Designing an antibody Fv against an Asp23/Gls24 family protein

The starting design is an antibody Fv, a pair of heavy and light variable domains. Its target is an Asp23/Gls24 family envelope stress response protein from Bacillota, of which the sequence here may be a single domain. Both the structures and the binding outcomes that follow come from computation, and none has been measured.

Target sequence: MKEFVGGSCYVANEVIDTVIAQAAAKVEGVSQVRGYDAKNGRLKSHYDKLIQTESQDGHLITALTLSVSRDAVIKDVVYQAQVAIKEEVESMFGLVCDRVDVVVI

Starting design: VH: EVQLVESGGGLVQPGGSLRLSCAASGFSITDYMIHWVRKAPGKGLEWVARINALLGVTRYADSVKGRFTISADTSKNTAYLQMNSLRAEDTAVYYCSRSYSGDGSGFDYWGQGTLVTVSS VL: DIQMTQSPSSLSASVGDRVTITCRASQDISDHLAWYQEKPGKAPKLLIYSADKLESGVPSRFSGSRSGTDFTLTISSLQPEDFATYYCQQDFNGTATFGQGTKVEIK

Predicted complex (target, then binder):
Amino acid sequence: MKEFVGGSCYVANEVIDTVIAQAAAKVEGVSQVRGYDAKNGRLKSHYDKLIQTESQDGHLITALTLSVSRDAVIKDVVYQAQVAIKEEVESMFGLVCDRVDVVVI
Amino acid sequence: EVQLVESGGGLVQPGGSLRLSCAASGFSITDYMIHWVRKAPGKGLEWVARINALLGVTRYADSVKGRFTISADTSKNTAYLQMNSLRAEDTAVYYCSRSYSGDGSGFDYWGQGTLVTVSS
Amino acid sequence: DIQMTQSPSSLSASVGDRVTITCRASQDISDHLAWYQEKPGKAPKLLIYSADKLESGVPSRFSGSRSGTDFTLTISSLQPEDFATYYCQQDFNGTATFGQGTKVEIK
């Protein structure tokens, strides 16, 4: 978290998790991001949420569960999701994304 | 059915150590946060520590930092609280509980508690 | 640390009364507030989560509300089983803090 003369800025985990879900959902070969309602562009209720994020001192780690389309190569899709999530989180929030763990269903 | 069962409480002298266990059933501890909360005689609830077992991240109340360690053994679906350098003010009933990660969903299931008494 | 100031510390009420308990957070915690009921010798029971959402199995006479950093638990018609101690609890930013509790006693 960086501060400036006008105060400090806190980002709620729900905002970060939404960006993570959206970044993953845009990756070719991802059919579903669990806990994410792609139709309405928002996270599901806490009973369906499977995106777990921890952040501290400008660093972030996250884990999510996704499914991969039938004809996709799982390792390639997972790698592209990890890259997409890292890039989006770093560019949007100015955080350092240290780890993205992916469970495939 | 969801259950949390604490064990390992007892009488210990100041400066001593004790390890509490929180055995979970009906859910995987990697899907939830596990917390320790204590209630000292004549006092209210005090949050002690929590673990995100999936990500391996722990957090502690200032009153226990450096003395207590929360951990998890996912193969046994069990969380632990290692308590070192115990003091009289650590005397309390210790509960484990669970929550969803980071969104204000509250602690929905609690164990029965285990009593820790720190006394000469 | 985020401080939770709960009031009153105790109150006396009769069956059928409307009871309100308040908590004030020392900073903005969004809706990341829960309410618990504690009875002697038993673990706390979650009543309200996310400021105003009723936990499954909790009677509808319990409700929660938020105005900025002020949070309220309301029991619309107090029942004999509601004589207990109530706690608010924040869990914003990965740690938790409880209010000091409110004991609800029979008048």

Numbering runs sequentially along each chain and follows no antibody scheme. Residues marked heavy or light belong to the binder, and all others belong to the target.

In the starting model, CDR-H2 lies against a target strand that includes Q52 and E54. Heavy R50 and heavy R59 form salt bridges with E54, and heavy R59 also hydrogen bonds to the backbone of S55. Heavy N52 hydrogen bonds to Q52 and E54, and heavy V57 rests against E54. Heavy L54 touches Q52 and A63, while heavy L55 lies across Q52, T53, E54 and I61 and makes a backbone hydrogen bond with R99.

From CDR-H1, heavy T30 adds a backbone hydrogen bond with Q52. Further away, heavy Y100 in CDR-H3 meets H46 and Y47, and light Y49 in the framework also meets H46. In CDR-L1, light H32 hydrogen bonds to E14, while light D31 sits close to that same negative charge. Each variant is built on, and compared with, the best design so far, called the baseline.

Variant 1. Carrying heavy V57T/S105V, the binder is predicted to be severely impaired relative to the baseline. Heavy V57 originally rests against E54, and heavy S105 only grazes H46. The variant cannot be placed reliably on the target, so there are no new contacts to read. Threonine keeps the shape of valine but trades a methyl for a hydroxyl, which may spoil a nonpolar contact. With both substitutions made together, neither can be blamed alone, and neither is kept.

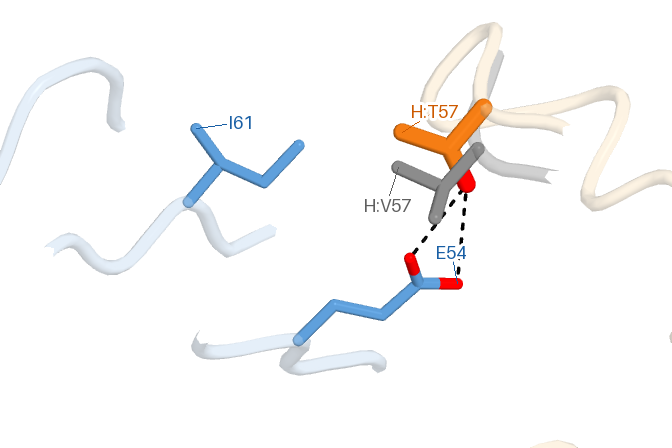
Heavy V57T near target E54 and I61, with the old side chain in gray, the new one in orange and target residues in blue. In every panel, a dashed line is a polar contact in that particular model; the text goes by what most predictions agree on, which may be fewer bonds.

Variant 2. With heavy L55I and light H32S, predicted binding comes out far weaker than for the baseline. No dependable pose remains. Isoleucine is as hydrophobic as leucine but branches next to the backbone, so it may not fit the surface that heavy L55 covers from Q52 to E54 and across to I61. Serine may also be too short to keep the hydrogen bond from light H32 to E14. Either could account for the loss, and the baseline stays.

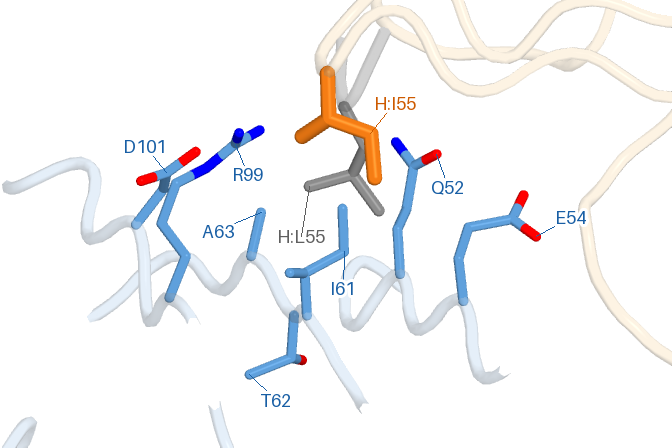
Heavy L55I, laid onto the baseline pose, with target Q52, E54, I61, A63 and R99 among the residues drawn.

Variant 3. If you make heavy N52Y/S105T, predicted binding goes down sharply. The small amide of heavy N52 tucks against E54 and hydrogen bonds to both it and Q52, whereas heavy S105 hardly reaches H46. The variant has no trustworthy placement. An aromatic ring crowding the amide's site is a plausible cause, although the second substitution leaves this unproven. Both are discarded.

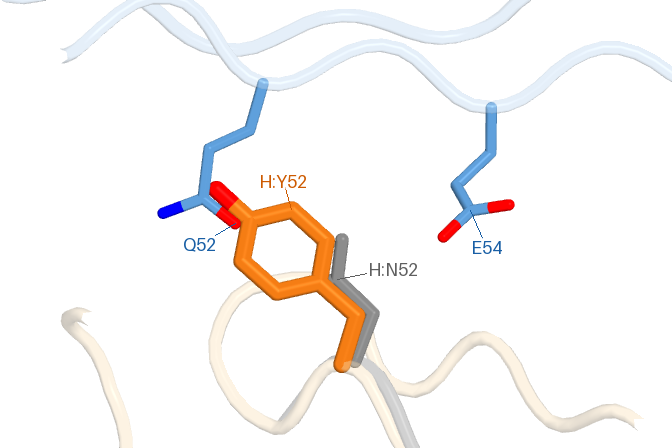
Heavy N52Y, overlaid on the baseline pose beside target Q52 and E54.

Variant 4. Carrying heavy V57H, the binder is expected to bind much more weakly than the baseline. Where valine lies against E54, histidine yields no reliable complex, and here the substitution stands alone. Threonine and histidine differ in size but are both more polar than valine, so this position probably suits a compact nonpolar group. Valine stays.

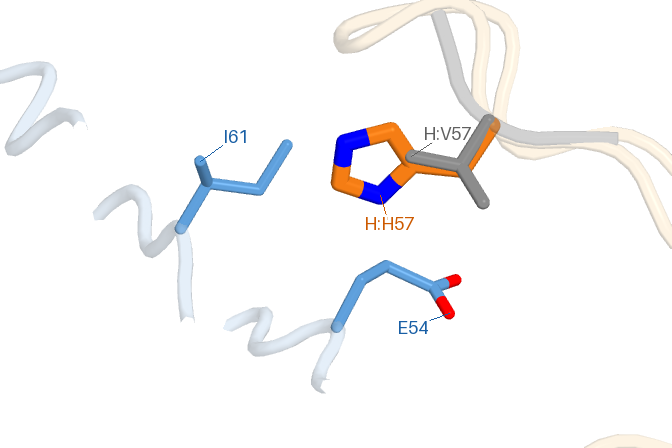
Heavy V57H, superposed on the baseline pose near target E54 and I61.

Variant 5. With heavy S101V and light S30Y, modelled binding comes out stronger than for the baseline. Heavy S101 only skims I51 and Q52, but valine settles against Q52. Light S30 has no consistent partner, but tyrosine reaches Y10. The pose also shifts: heavy D31 comes against K49, heavy Y100 leaves H46, and light H32 loses its hydrogen bond to E14, while light D31 is no longer near that like charge. The added packing and the relief of repulsion may both help, and the credit cannot be divided between the substitutions. This variant becomes the baseline.

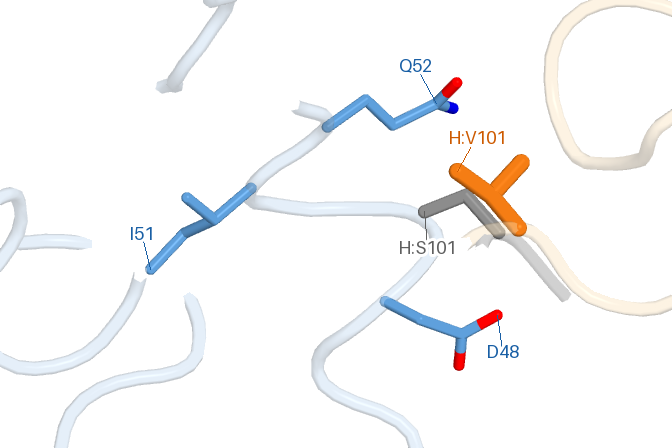
Heavy S101V with target D48, I51 and Q52.

Variant 6. If you make heavy R50K, computed binding goes down. Arginine forms a salt bridge with E54, whereas lysine holds no lasting contact with the target. The charge is conserved, but lysine is shorter and lacks the flat guanidinium group that pairs well with a carboxylate. In this baseline, the lost bridge is the likely cost. Arginine is retained.

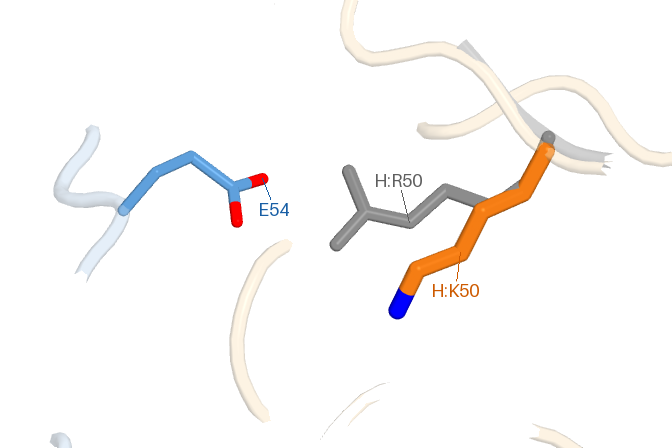
Heavy R50K and target E54.

Variant 7. Carrying heavy L55V, the binder is greatly impaired in predicted binding relative to the baseline. Leucine now spans Q52, T53, E54, I61 and A63, with its backbone still bonded to R99. With valine, the model finds no convincing way to dock. Valine and the isoleucine of variant 2 both branch next to the backbone, which suggests that this site needs the shape of leucine as well as its hydrophobicity. The baseline is unchanged.

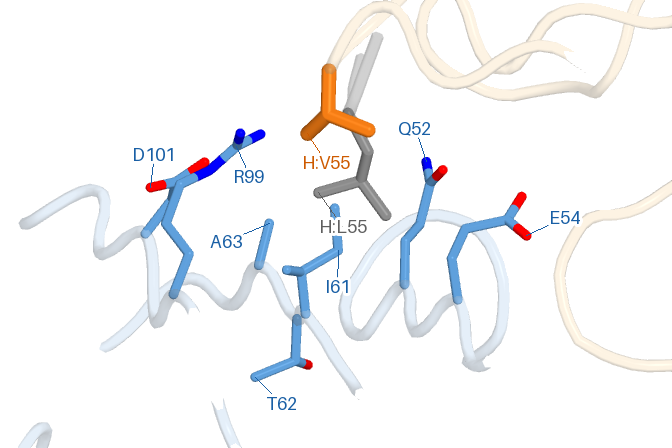
Heavy L55V, laid onto the baseline pose, with target Q52, E54, I61, A63 and R99 among the residues drawn.

Variant 8. With heavy D31Y, predicted binding comes out weaker than for the baseline. Aspartate lies against K49, while tyrosine contacts L50 instead. A ring against leucine looks reasonable, but it may not repay the removal of a negative charge beside a lysine. The substitution is dropped.

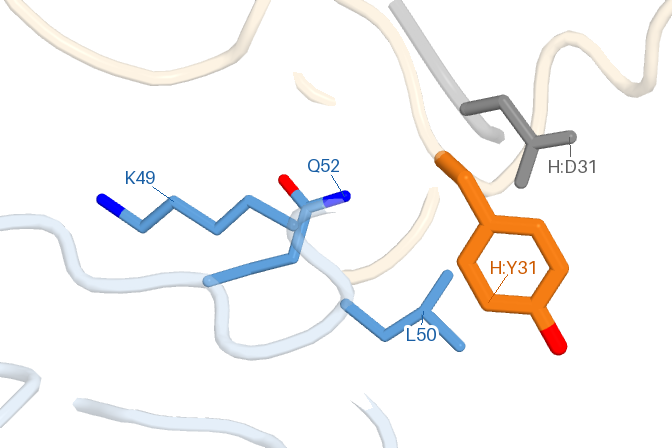
Heavy D31Y with target K49, L50 and Q52.

Variant 9. If you make heavy D31V, binding is expected to go down. Valine touches K49 just as aspartate does, so the contacts alone do not explain the result. What both replacements at this position share is the loss of charge. We can infer that aspartate offers useful attraction to K49, even though no salt bridge is modelled, and it stays in the baseline.

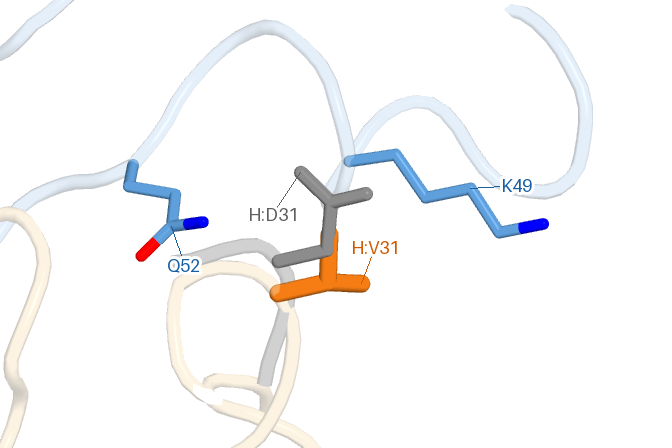
Heavy D31V with target K49 and Q52.

Variant 10. Carrying heavy L54M, the binder is essentially unchanged in predicted binding. Leucine and methionine both rest against Q52. They are nonpolar and similar in volume, and this contact appears to accept either shape. With no clear gain, the baseline keeps leucine.

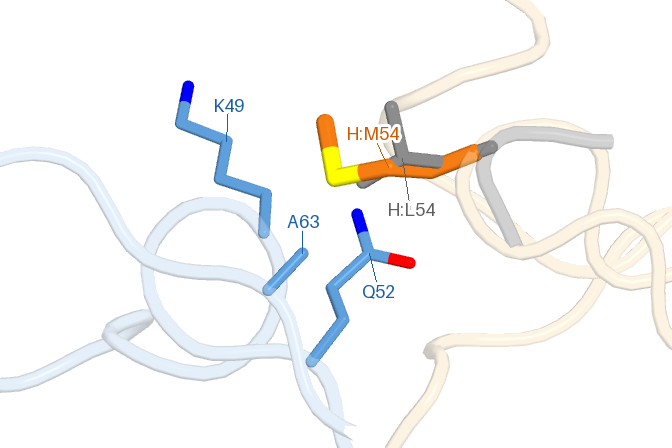
Heavy L54M with target K49, Q52 and A63.

Variant 11. With heavy M33R, computed binding comes out stronger than for the baseline. Methionine scarcely reaches E54, whereas arginine forms a salt bridge with it. The neighboring heavy Y32 also comes against K49 and hydrogen bonds to it. The likely lesson is that an uncharged side chain just within reach of a carboxylate is a good place to try arginine. This variant is the new baseline.

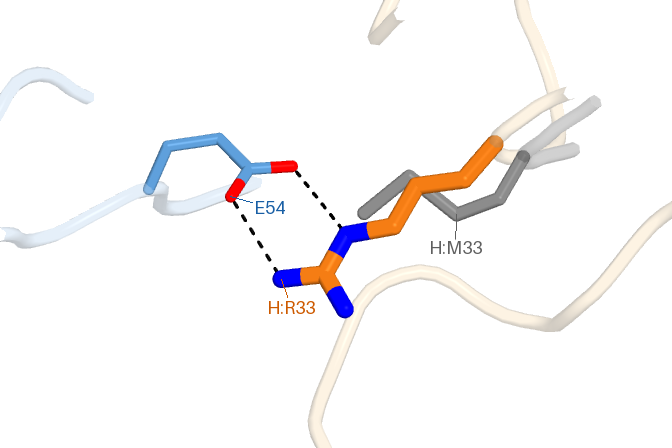
Heavy M33R and target E54.

Variant 12. If you make heavy N52R, predicted binding falls steeply. The asparagine's hydrogen bonds to Q52 and E54 give way to a complex that cannot be modelled with confidence. Positive charge near E54 is evidently not enough in itself. Arginine, like the tyrosine of variant 3, is much larger than asparagine, so the site probably needs a small hydrogen-bonding group. Asparagine is kept.

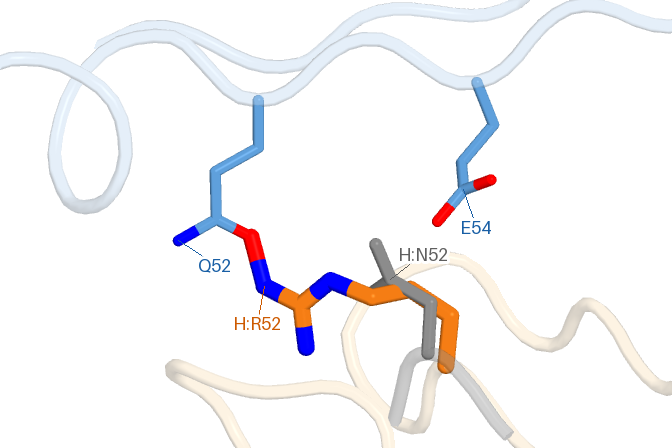
Heavy N52R near target Q52 and E54.

Variant 13. Carrying heavy Y100K, the binder is improved in predicted binding over the baseline. Tyrosine at this stage lies against D48, while lysine only brushes it, and heavy Y32 loses its hydrogen bond to K49. These contacts do not account for the gain. A positive charge may suit the surroundings of D48 better than an aromatic ring does, but that is conjecture. The substitution is carried forward.

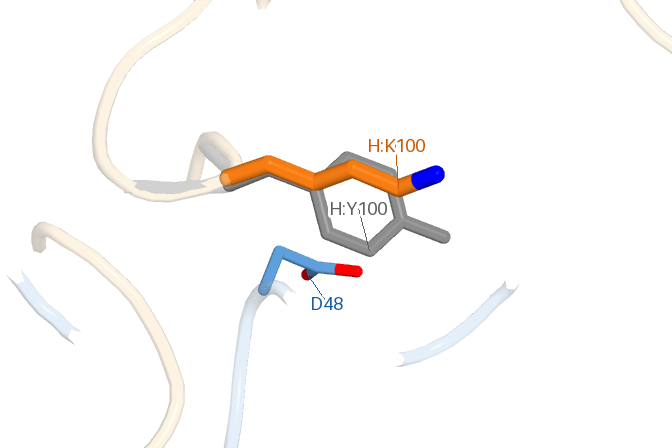
Heavy Y100K and target D48.

Variant 14. With heavy G102T, modelled binding comes out about equal to the baseline. Glycine grazes N13, and threonine grazes N13, Y47 and D48 without engaging any of them firmly. There seems to be room for a side chain here, but little reward for this one. Glycine remains.

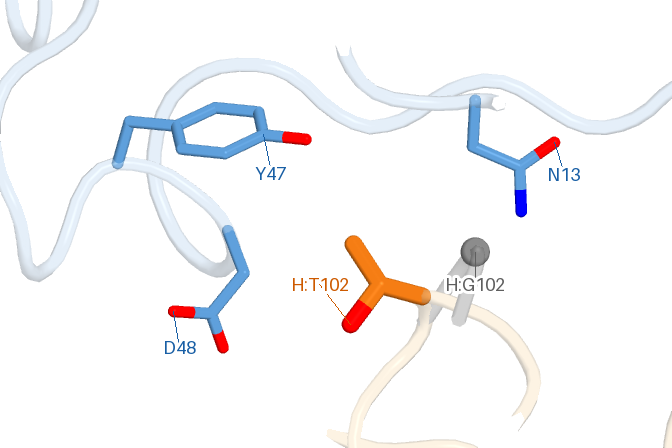
Heavy G102T with target N13, Y47 and D48.

Variant 15. If you make heavy R50A, predicted binding stays about where it is. Alanine gives up the salt bridge to E54 and makes no stable target contact, but heavy R59 regains a bridge to that glutamate. Compare variant 6, where losing the heavy R50 bridge comes with a penalty. This baseline also has heavy R33, so the other arginines may now cover the loss, although lysine and alanine are never compared in the same background. The baseline keeps heavy R50.

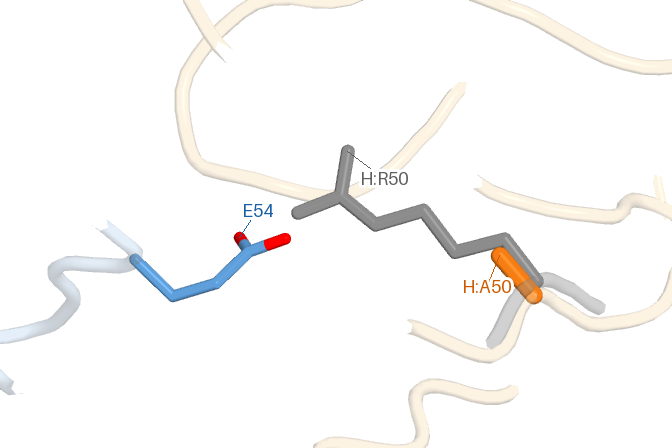
Heavy R50A and target E54.

The best design overall is variant 13, which carries heavy M33R/Y100K/S101V and light S30Y. It is predicted to bind far better than the starting design, and its interface is modelled with confidence.

Final design: VH: EVQLVESGGGLVQPGGSLRLSCAASGFSITDYRIHWVRKAPGKGLEWVARINALLGVTRYADSVKGRFTISADTSKNTAYLQMNSLRAEDTAVYYCSRSKVGDGSGFDYWGQGTLVTVSS VL: DIQMTQSPSSLSASVGDRVTITCRASQDIYDHLAWYQEKPGKAPKLLIYSADKLESGVPSRFSGSRSGTDFTLTISSLQPEDFATYYCQQDFNGTATFGQGTKVEIK

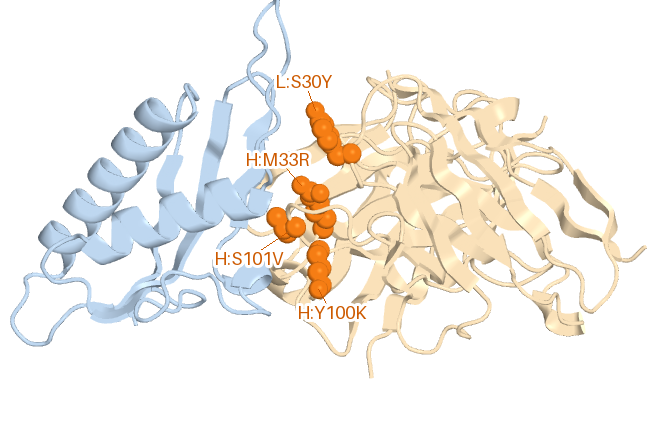
The whole final complex, with the target in pale blue, the binder in pale orange and the side chains that differ from the start as orange spheres.

The predictions favor a binder centered on the target strand around Q52 and E54. For E54 they favor arginine partners, supplied by heavy R33 and heavy R50, though the latter appears replaceable when heavy R33 and heavy R59 are available. In the final model, heavy R59 hydrogen bonds to Q56 and the backbone of S55. The close fit to the strand calls for a small amide at heavy 52, leucine at heavy 55 and a compact nonpolar residue at heavy 57. Q52 is also met by the backbone of heavy T30, by valine at heavy 101, and by heavy 54, where leucine and methionine fare alike.

Around this core, the predictions favor aspartate at heavy 31, next to K49 and heavy Y32, and lysine over tyrosine at heavy 100. They also favor the pose in which light Y30 and light F92 lie against Y10 and light H32 hydrogen bonds to it, although light S30Y is only ever introduced together with heavy S101V. The changes they argue against are bulk at heavy 52, branching next to the backbone at heavy 55, polar groups at heavy 57, loss of the charge at heavy 31, and lysine at heavy 50, at least before heavy R33 is in place.